Mutating a minibinder against a hemerythrin-like protein

The surface our binder covered was a stretch of helices, mixing charged and hydrophobic side chains, on a hemerythrin-like domain-containing protein from unclassified Deltaproteobacteria. All structures and outcomes here were computed predictions, never checked by experiment.

The target, possibly one domain of the full protein: MPTPKRIEWTPQFSVNVRALDEQHKRIFMMLDAINQIVRREKKGHDLIDVLDAMVLYVQEHFRDEERLLKQYNYPEFDEHKQGHKEFLRQTGGFRVRYFEGEEDQELGVELMRYLLRWVKNHIMVQDRAYSAYLNDLGVT

The starting minibinder, 72 residues long: MSSEKSIIRMIERYAKKLRASIRDFFNLIDGYDIDWDDPDDQEIIAEQLLTLLKLVIAIFRRIYRKLRRRRR

Folding the sequences together gives this model.
Amino acid sequence: MPTPKRIEWTPQFSVNVRALDEQHKRIFMMLDAINQIVRREKKGHDLIDVLDAMVLYVQEHFRDEERLLKQYNYPEFDEHKQGHKEFLRQTGGFRVRYFEGEEDQELGVELMRYLLRWVKNHIMVQDRAYSAYLNDLGVT
Amino acid sequence: MSSEKSIIRMIERYAKKLRASIRDFFNLIDGYDIDWDDPDDQEIIAEQLLTLLKLVIAIFRRIYRKLRRRRR
Repeated sequence: MPTPKRIEWTPQFSVNVRALDEQHKRIFMMLDAINQIVRREKKGHDLIDVLDAMVLYVQEHFRDEERLLKQYNYPEFDEHKQGHKEFLRQTGGFRVRYFEGEEDQELGVELMRYLLRWVKNHIMVQDRAYSAYLNDLGVT
Repeated sequence: MSSEKSIIRMIERYAKKLRASIRDFFNLIDGYDIDWDDPDDQEIIAEQLLTLLKLVIAIFRRIYRKLRRRRR
């Protein structure tokens, strides 16, 4: 599977909520780091650093996002929270596999596939839906 | 760097990751909006606890394997 040399957030991915755009940039940074590992192009990228970034993403942003959606009575809150639960489950699983000794390239391919699905299904669909809801309420 | 200093530094590095993993589990429990009556939330907590145990075991096994290799 050929991948681009770099994976970067661009304004076409904006959801018109500044805080969410900043969180999305973190996922793109993770994807770019994994892409370099899978392509074997740069020293200095270690898959554990991506896995640590995933944990921070969960800790810092899922709680605040869920509280915000509850505050504004977002109708699809339960579906949104299910995506967060699955991301948390996957984060733990990949970390265990890393320490069990799976090769970084093989594990990185699987992690990249998961994060790409996360971008497609959670960020580009679910986060855009609630961002539009919030924008209609005056939150940007 | 002596072999012993390298081993100690490796153990310290993995010990830091173990402490971080334990901290991360409790931060999740503290900050996650858990409905203790919801079977899905109960399952997530149980899964995260099991994952933490697996992670602890995997980290210790990795340390053990590296120490065994250095003695050979």

The binder presented two helices and the loop between them. Its Asp33, Asp41 and Glu47 paired with basic target residues, while its Leu55, Ala58 and Ile59 gathered around the target's Phe99. Each variant added mutations to the best design so far and was compared with it.

We began with K17H/I44L, and the predicted outcome for binding was a large improvement. In the first helix, Lys17 had rested against the target's Phe99. His17 kept that contact, reached the target's Ile48 and hydrogen-bonded to its Asp49 and Asp52, plausibly because a polar ring suits such a mixed patch. The binder's Lys16 also gained a salt bridge to Asp49, while Leu44 kept the isoleucine's partners. Both mutations were carried forward.

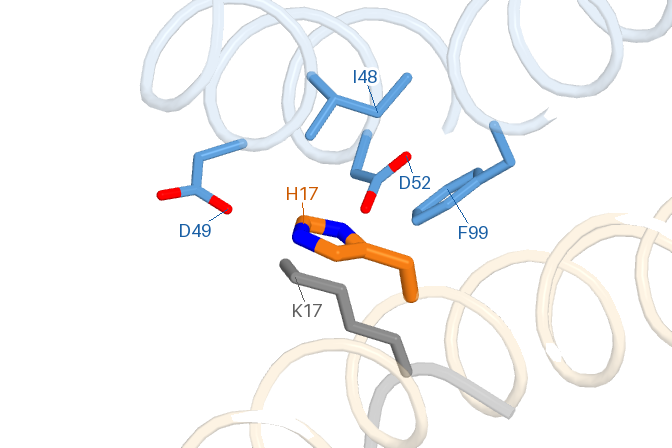
K17H, with the old side chain gray, the new one orange, and target Ile48, Asp49, Asp52 and Phe99 blue. The close-ups each come from a single predicted structure, whose polar contacts are dashed; only those that persist from model to model count as bonds in the text.

Next, D24H/N27E/K54M lowered predicted binding. His24 gave up the aspartate's salt bridge to the target's Arg95. Glu27 paired with the target's Arg63 but sat near its Glu60, and Met54 still touched its Val96. The lost bridge and the neighbouring negative charges may have outweighed the gains.

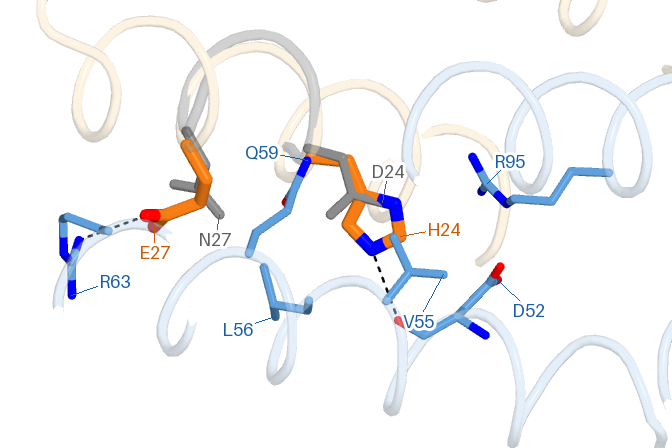
D24H and N27E with target Asp52, Val55, Leu56, Gln59, Arg63 and Arg95.

Due to D24L/G31N/E47R, the modelled interaction was undermined. Leu24 traded the bridge to the target's Arg95 for hydrophobic contacts, and Asn31 met the target's Arg63. In the second helix, Arg47 put a positive charge beside the target's Arg89, probably turning an attraction into a repulsion.

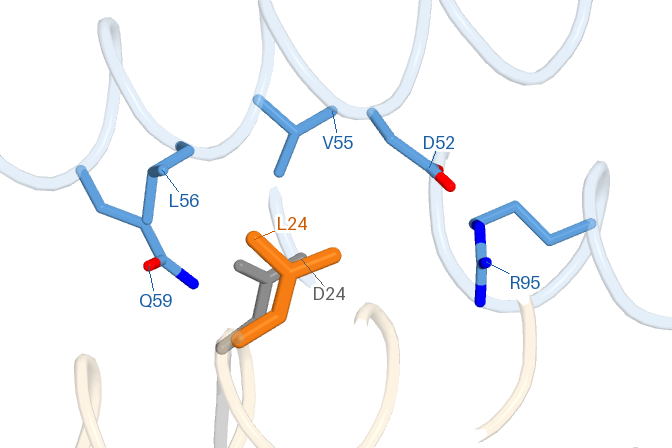
D24L with target Asp52, Val55, Leu56, Gln59 and Arg95.

When H17L/D41E was introduced, the predicted complex was far weaker. Glu41 preserved the salt bridges to the target's Lys81 and Lys85. Leu17 still touched the target's Phe99, but its side chain could not hydrogen-bond to the nearby aspartates, which suggested that the histidine's polarity mattered.

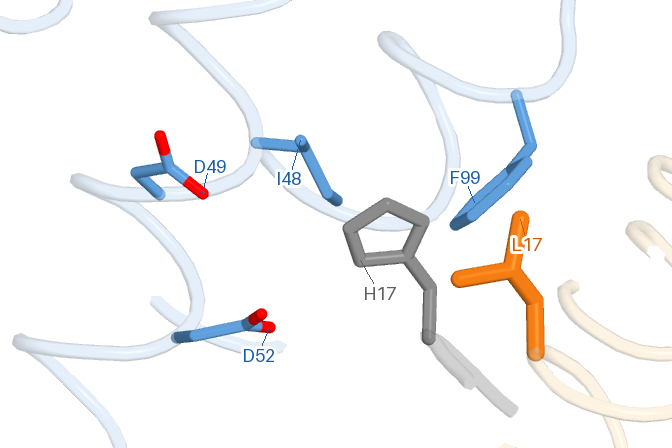
H17L with target Ile48, Asp49, Asp52 and Phe99.

Under S21E/I59V, the interface was predicted to become much weaker. Glu21 gained a salt bridge to the target's Arg95, and the smaller Val59 stayed on its Phe99. However, the binder's Lys16 and His17 both let go of the target's Asp49, so the new bridge may have come at the expense of better contacts.

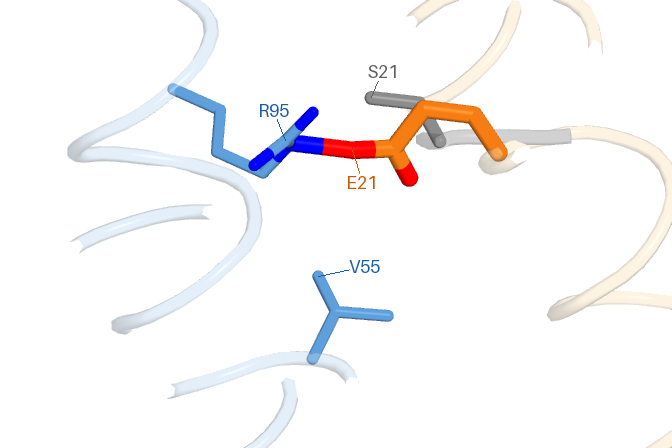
S21E with target Val55 and Arg95.

The binder then received L28A/D40W, and the predicted outcome was a decline. Ala28 no longer reached the target's Leu88, which the leucine had grazed. Trp40 leaned on the target's Gln82, where the aspartate had made a hydrogen bond. Either loss could have contributed.

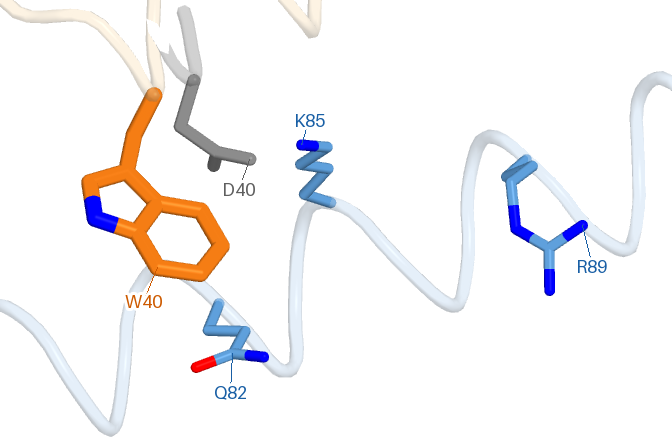
D40W with target Gln82, Lys85 and Arg89.

In the next variant, Y32R/L55I raised predicted binding. In the loop, Tyr32 had hydrogen-bonded to the target's Glu66 and lain against its Lys81, His84 and Lys85. Arg32 instead formed a salt bridge with that glutamate, hydrogen-bonded to the target's Gln59 and touched its Arg63, a plausible fit for a long, positive side chain. Ile55 added the target's Arg95 to existing contacts with Val96 and Phe99. Both mutations were kept.

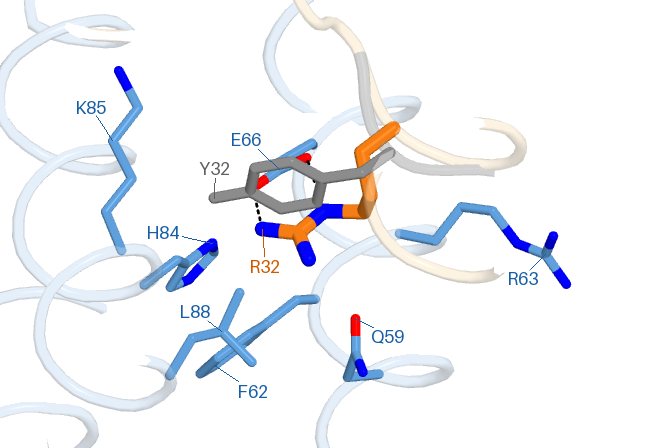
Y32R with target Gln59, Phe62, Arg63, Glu66, His84, Lys85 and Leu88.

With R23K/L28V/I34R, the computed interaction was undermined. Lys23 lost the hydrogen bond to the backbone of the target's Asp52, and Val28 only brushed its Leu88. Arg34, sitting near the target's positive Lys81, paired with its Glu66 while the binder's Arg32 lost that bridge. The two arginines seemed to compete for one partner.

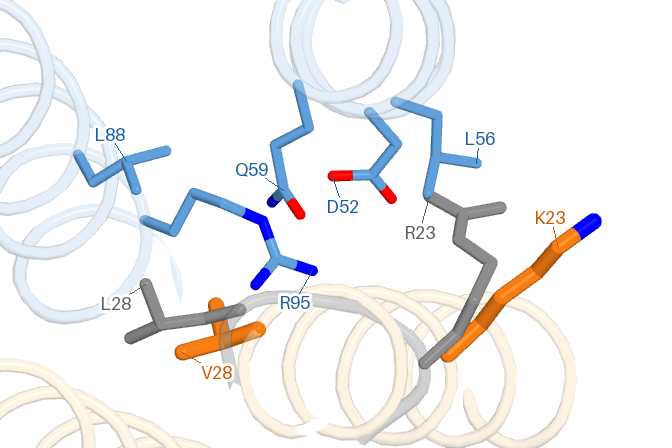
R23K and L28V with target Asp52, Leu56, Gln59, Leu88 and Arg95.

When L28Q/L44Y/R62L went in, the predicted complex was tighter. Gln28 stayed on the target's Leu88, Tyr44 on its Lys85 and Arg89, and Leu62 on its Phe99, though without the arginine's hydrogen bonds to the target backbone. An aromatic ring can lie well along basic side chains, but the contacts did not explain the gain. All three mutations were carried forward.

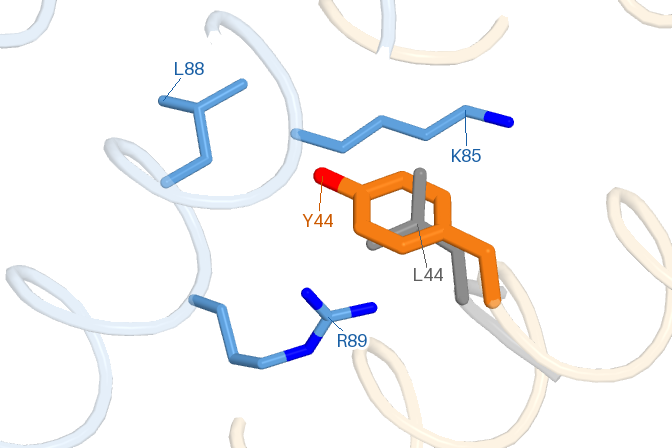
L44Y with target Lys85, Leu88 and Arg89.

Under N27D/Y44L, the modelled interface became far weaker. Asp27, like the asparagine, only skimmed the target's Leu56 and Gln59. Leu44 held the target's Lys85 but lost its Arg89, hinting that tyrosine spanned the pair better.

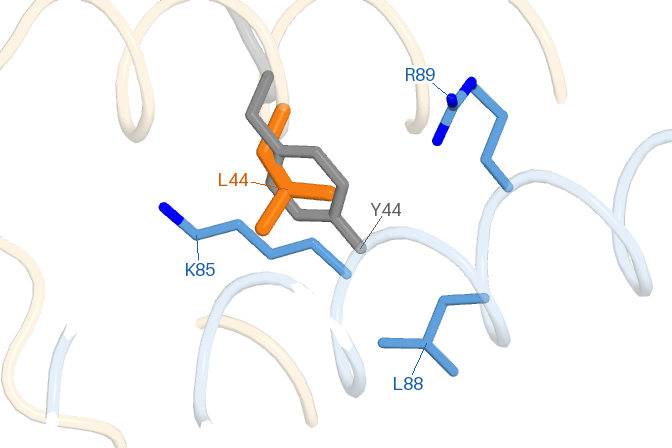
Y44L with target Lys85, Leu88 and Arg89.

Then came N27D/D40F/E43Q, and the predicted outcome was essentially no change. This time Asp27 formed a salt bridge to the target's Arg63, while positions 40 and 43 had no lasting contact before or after. The variant was not kept, but it made Y44L the likelier cause of the previous decline.

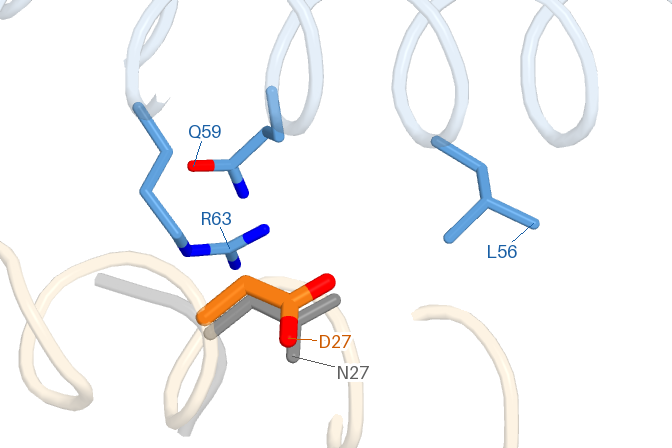
N27D with target Leu56, Gln59 and Arg63.

After that, A20V/Y44L lowered predicted binding. Val20 added the target's Leu56 to its contact with Asp52, but the binder's Arg23 lost its hydrogen bond there. Leu44 again fell short of the target's Arg89, consistent with a preference for tyrosine.

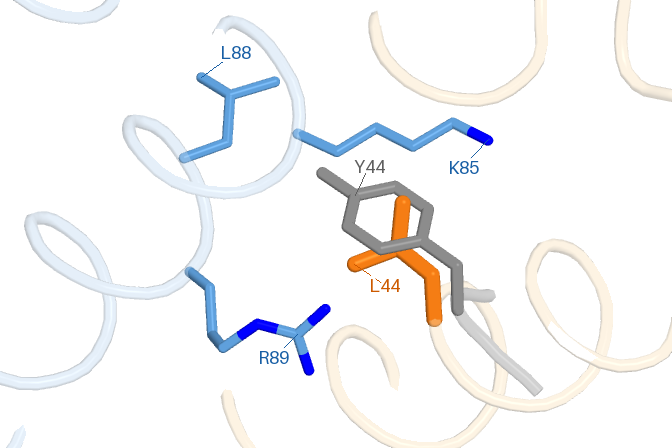
Y44L beside target Lys85, Leu88 and Arg89.

With D24L/G31N/T51V, the modelled interaction was about as strong as before, and the best design so far stood. Leu24 exchanged a salt bridge for broader contact, including the target's Leu56. Asn31 met the target's Arg63, and Val51 reached its Val96 as well as Gly92. The earlier decline with D24L/G31N/E47R may therefore have reflected the charge reversal, though the surrounding sequence differed.

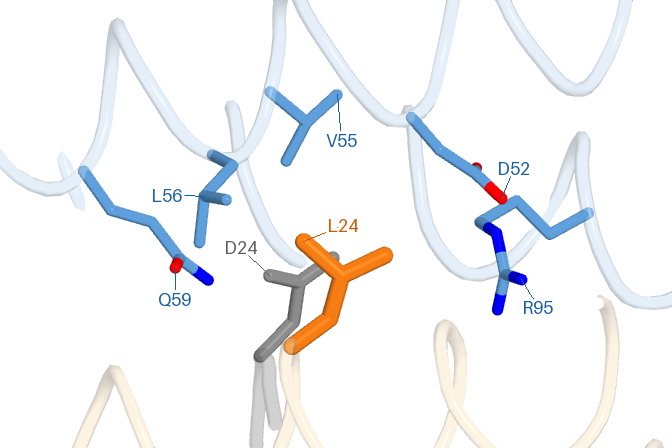
D24L beside target Asp52, Val55, Leu56, Gln59 and Arg95.

When R32Y/I59R was introduced, the predicted complex was much weaker. Tyr32 settled against the target's Phe62, Glu66 and Leu88, without the arginine's salt bridge or hydrogen bond. Arg59 still touched the target's Phe99, but brought charge into a hydrophobic cluster. Both were plausible costs.

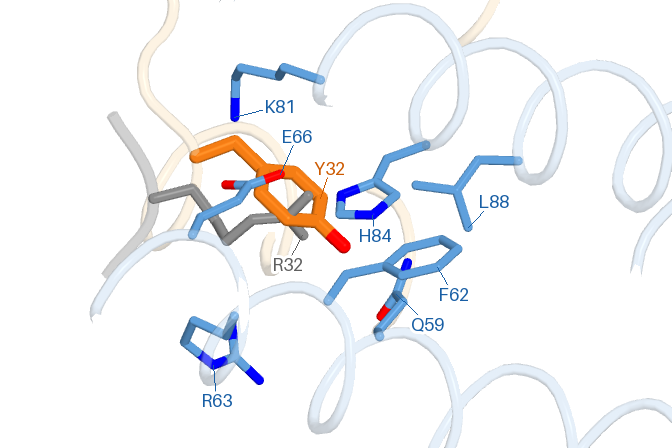
R32Y with target Gln59, Phe62, Arg63, Glu66, Lys81, His84 and Leu88.

Under A20M/E47R/I55H, the interface was expected to become far weaker. The binder could not be placed reliably, so the new contacts were unknown. Previously, Ala20 had touched the target's Asp52, Glu47 had paired with its Arg89, and Ile55 had lain on its Arg95, Val96 and Phe99. Added bulk, reversed charge or new polarity might each have interfered.

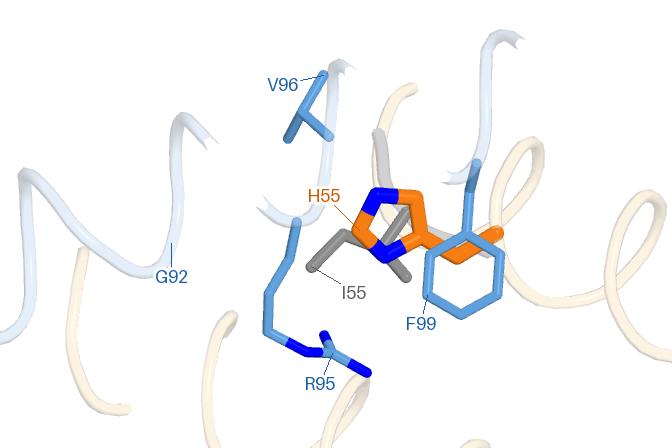
I55H with target Gly92, Arg95, Val96 and Phe99.

The binder then received A20V/K54L, and predicted binding was about unchanged. Val20 again reached the target's Leu56 and Leu54 stayed on its Val96, while polar contacts elsewhere were both gained and lost. The variant was not kept, but valine appeared tolerable, pointing once more to Y44L in the earlier pairing.

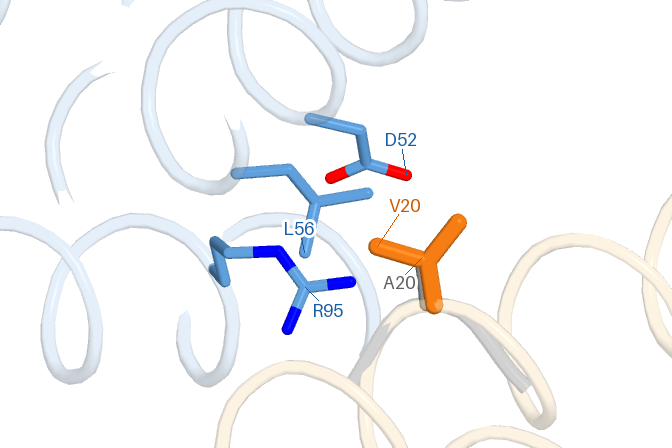
A20V with target Asp52, Leu56 and Arg95.

The best design overall thus carried K17H/L28Q/Y32R/I44Y/L55I/R62L. It was predicted to bind far better than the start, with a confidently modelled interface.

Its sequence: MSSEKSIIRMIERYAKHLRASIRDFFNQIDGRDIDWDDPDDQEYIAEQLLTLLKIVIAIFRLIYRKLRRRRR

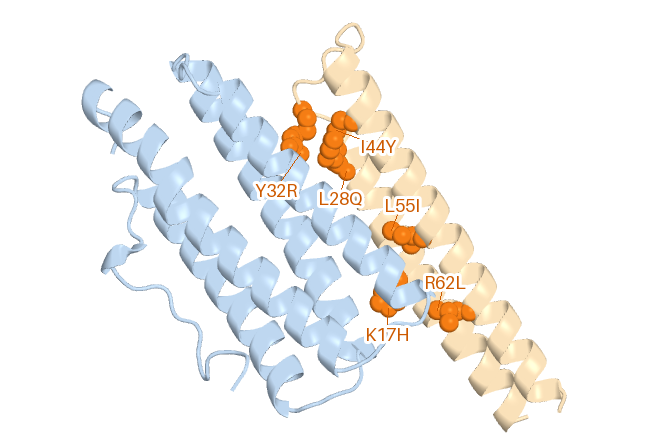
The final complex, with the target pale blue, the binder pale orange and side chains that differ from the start as orange spheres.

So what did this target want? Mutations always came in groups, so the lessons were inferences. The predictions favored histidine at binder position 17, hydrogen-bonding to the target's Asp49 and Asp52, arginine at 32 facing its Glu66, and tyrosine at 44 across its Lys85 and Arg89. The favored design kept acids at 24, 33, 41 and 47, opposite the target's Arg95, Lys70, Lys85 and Arg89 respectively, although 24 could also accept leucine in one setting. Hydrophobic side chains at binder positions 55, 58, 59 and 62 surrounded the target's Phe99.

The predictions went against variants that put leucine in place of the binder's His17 or Tyr44, reversed the charge at 47, added a competing arginine at 34, or brought polar or charged side chains to 55 or 59. They also disfavored variants that gained a salt bridge while breaking an established one.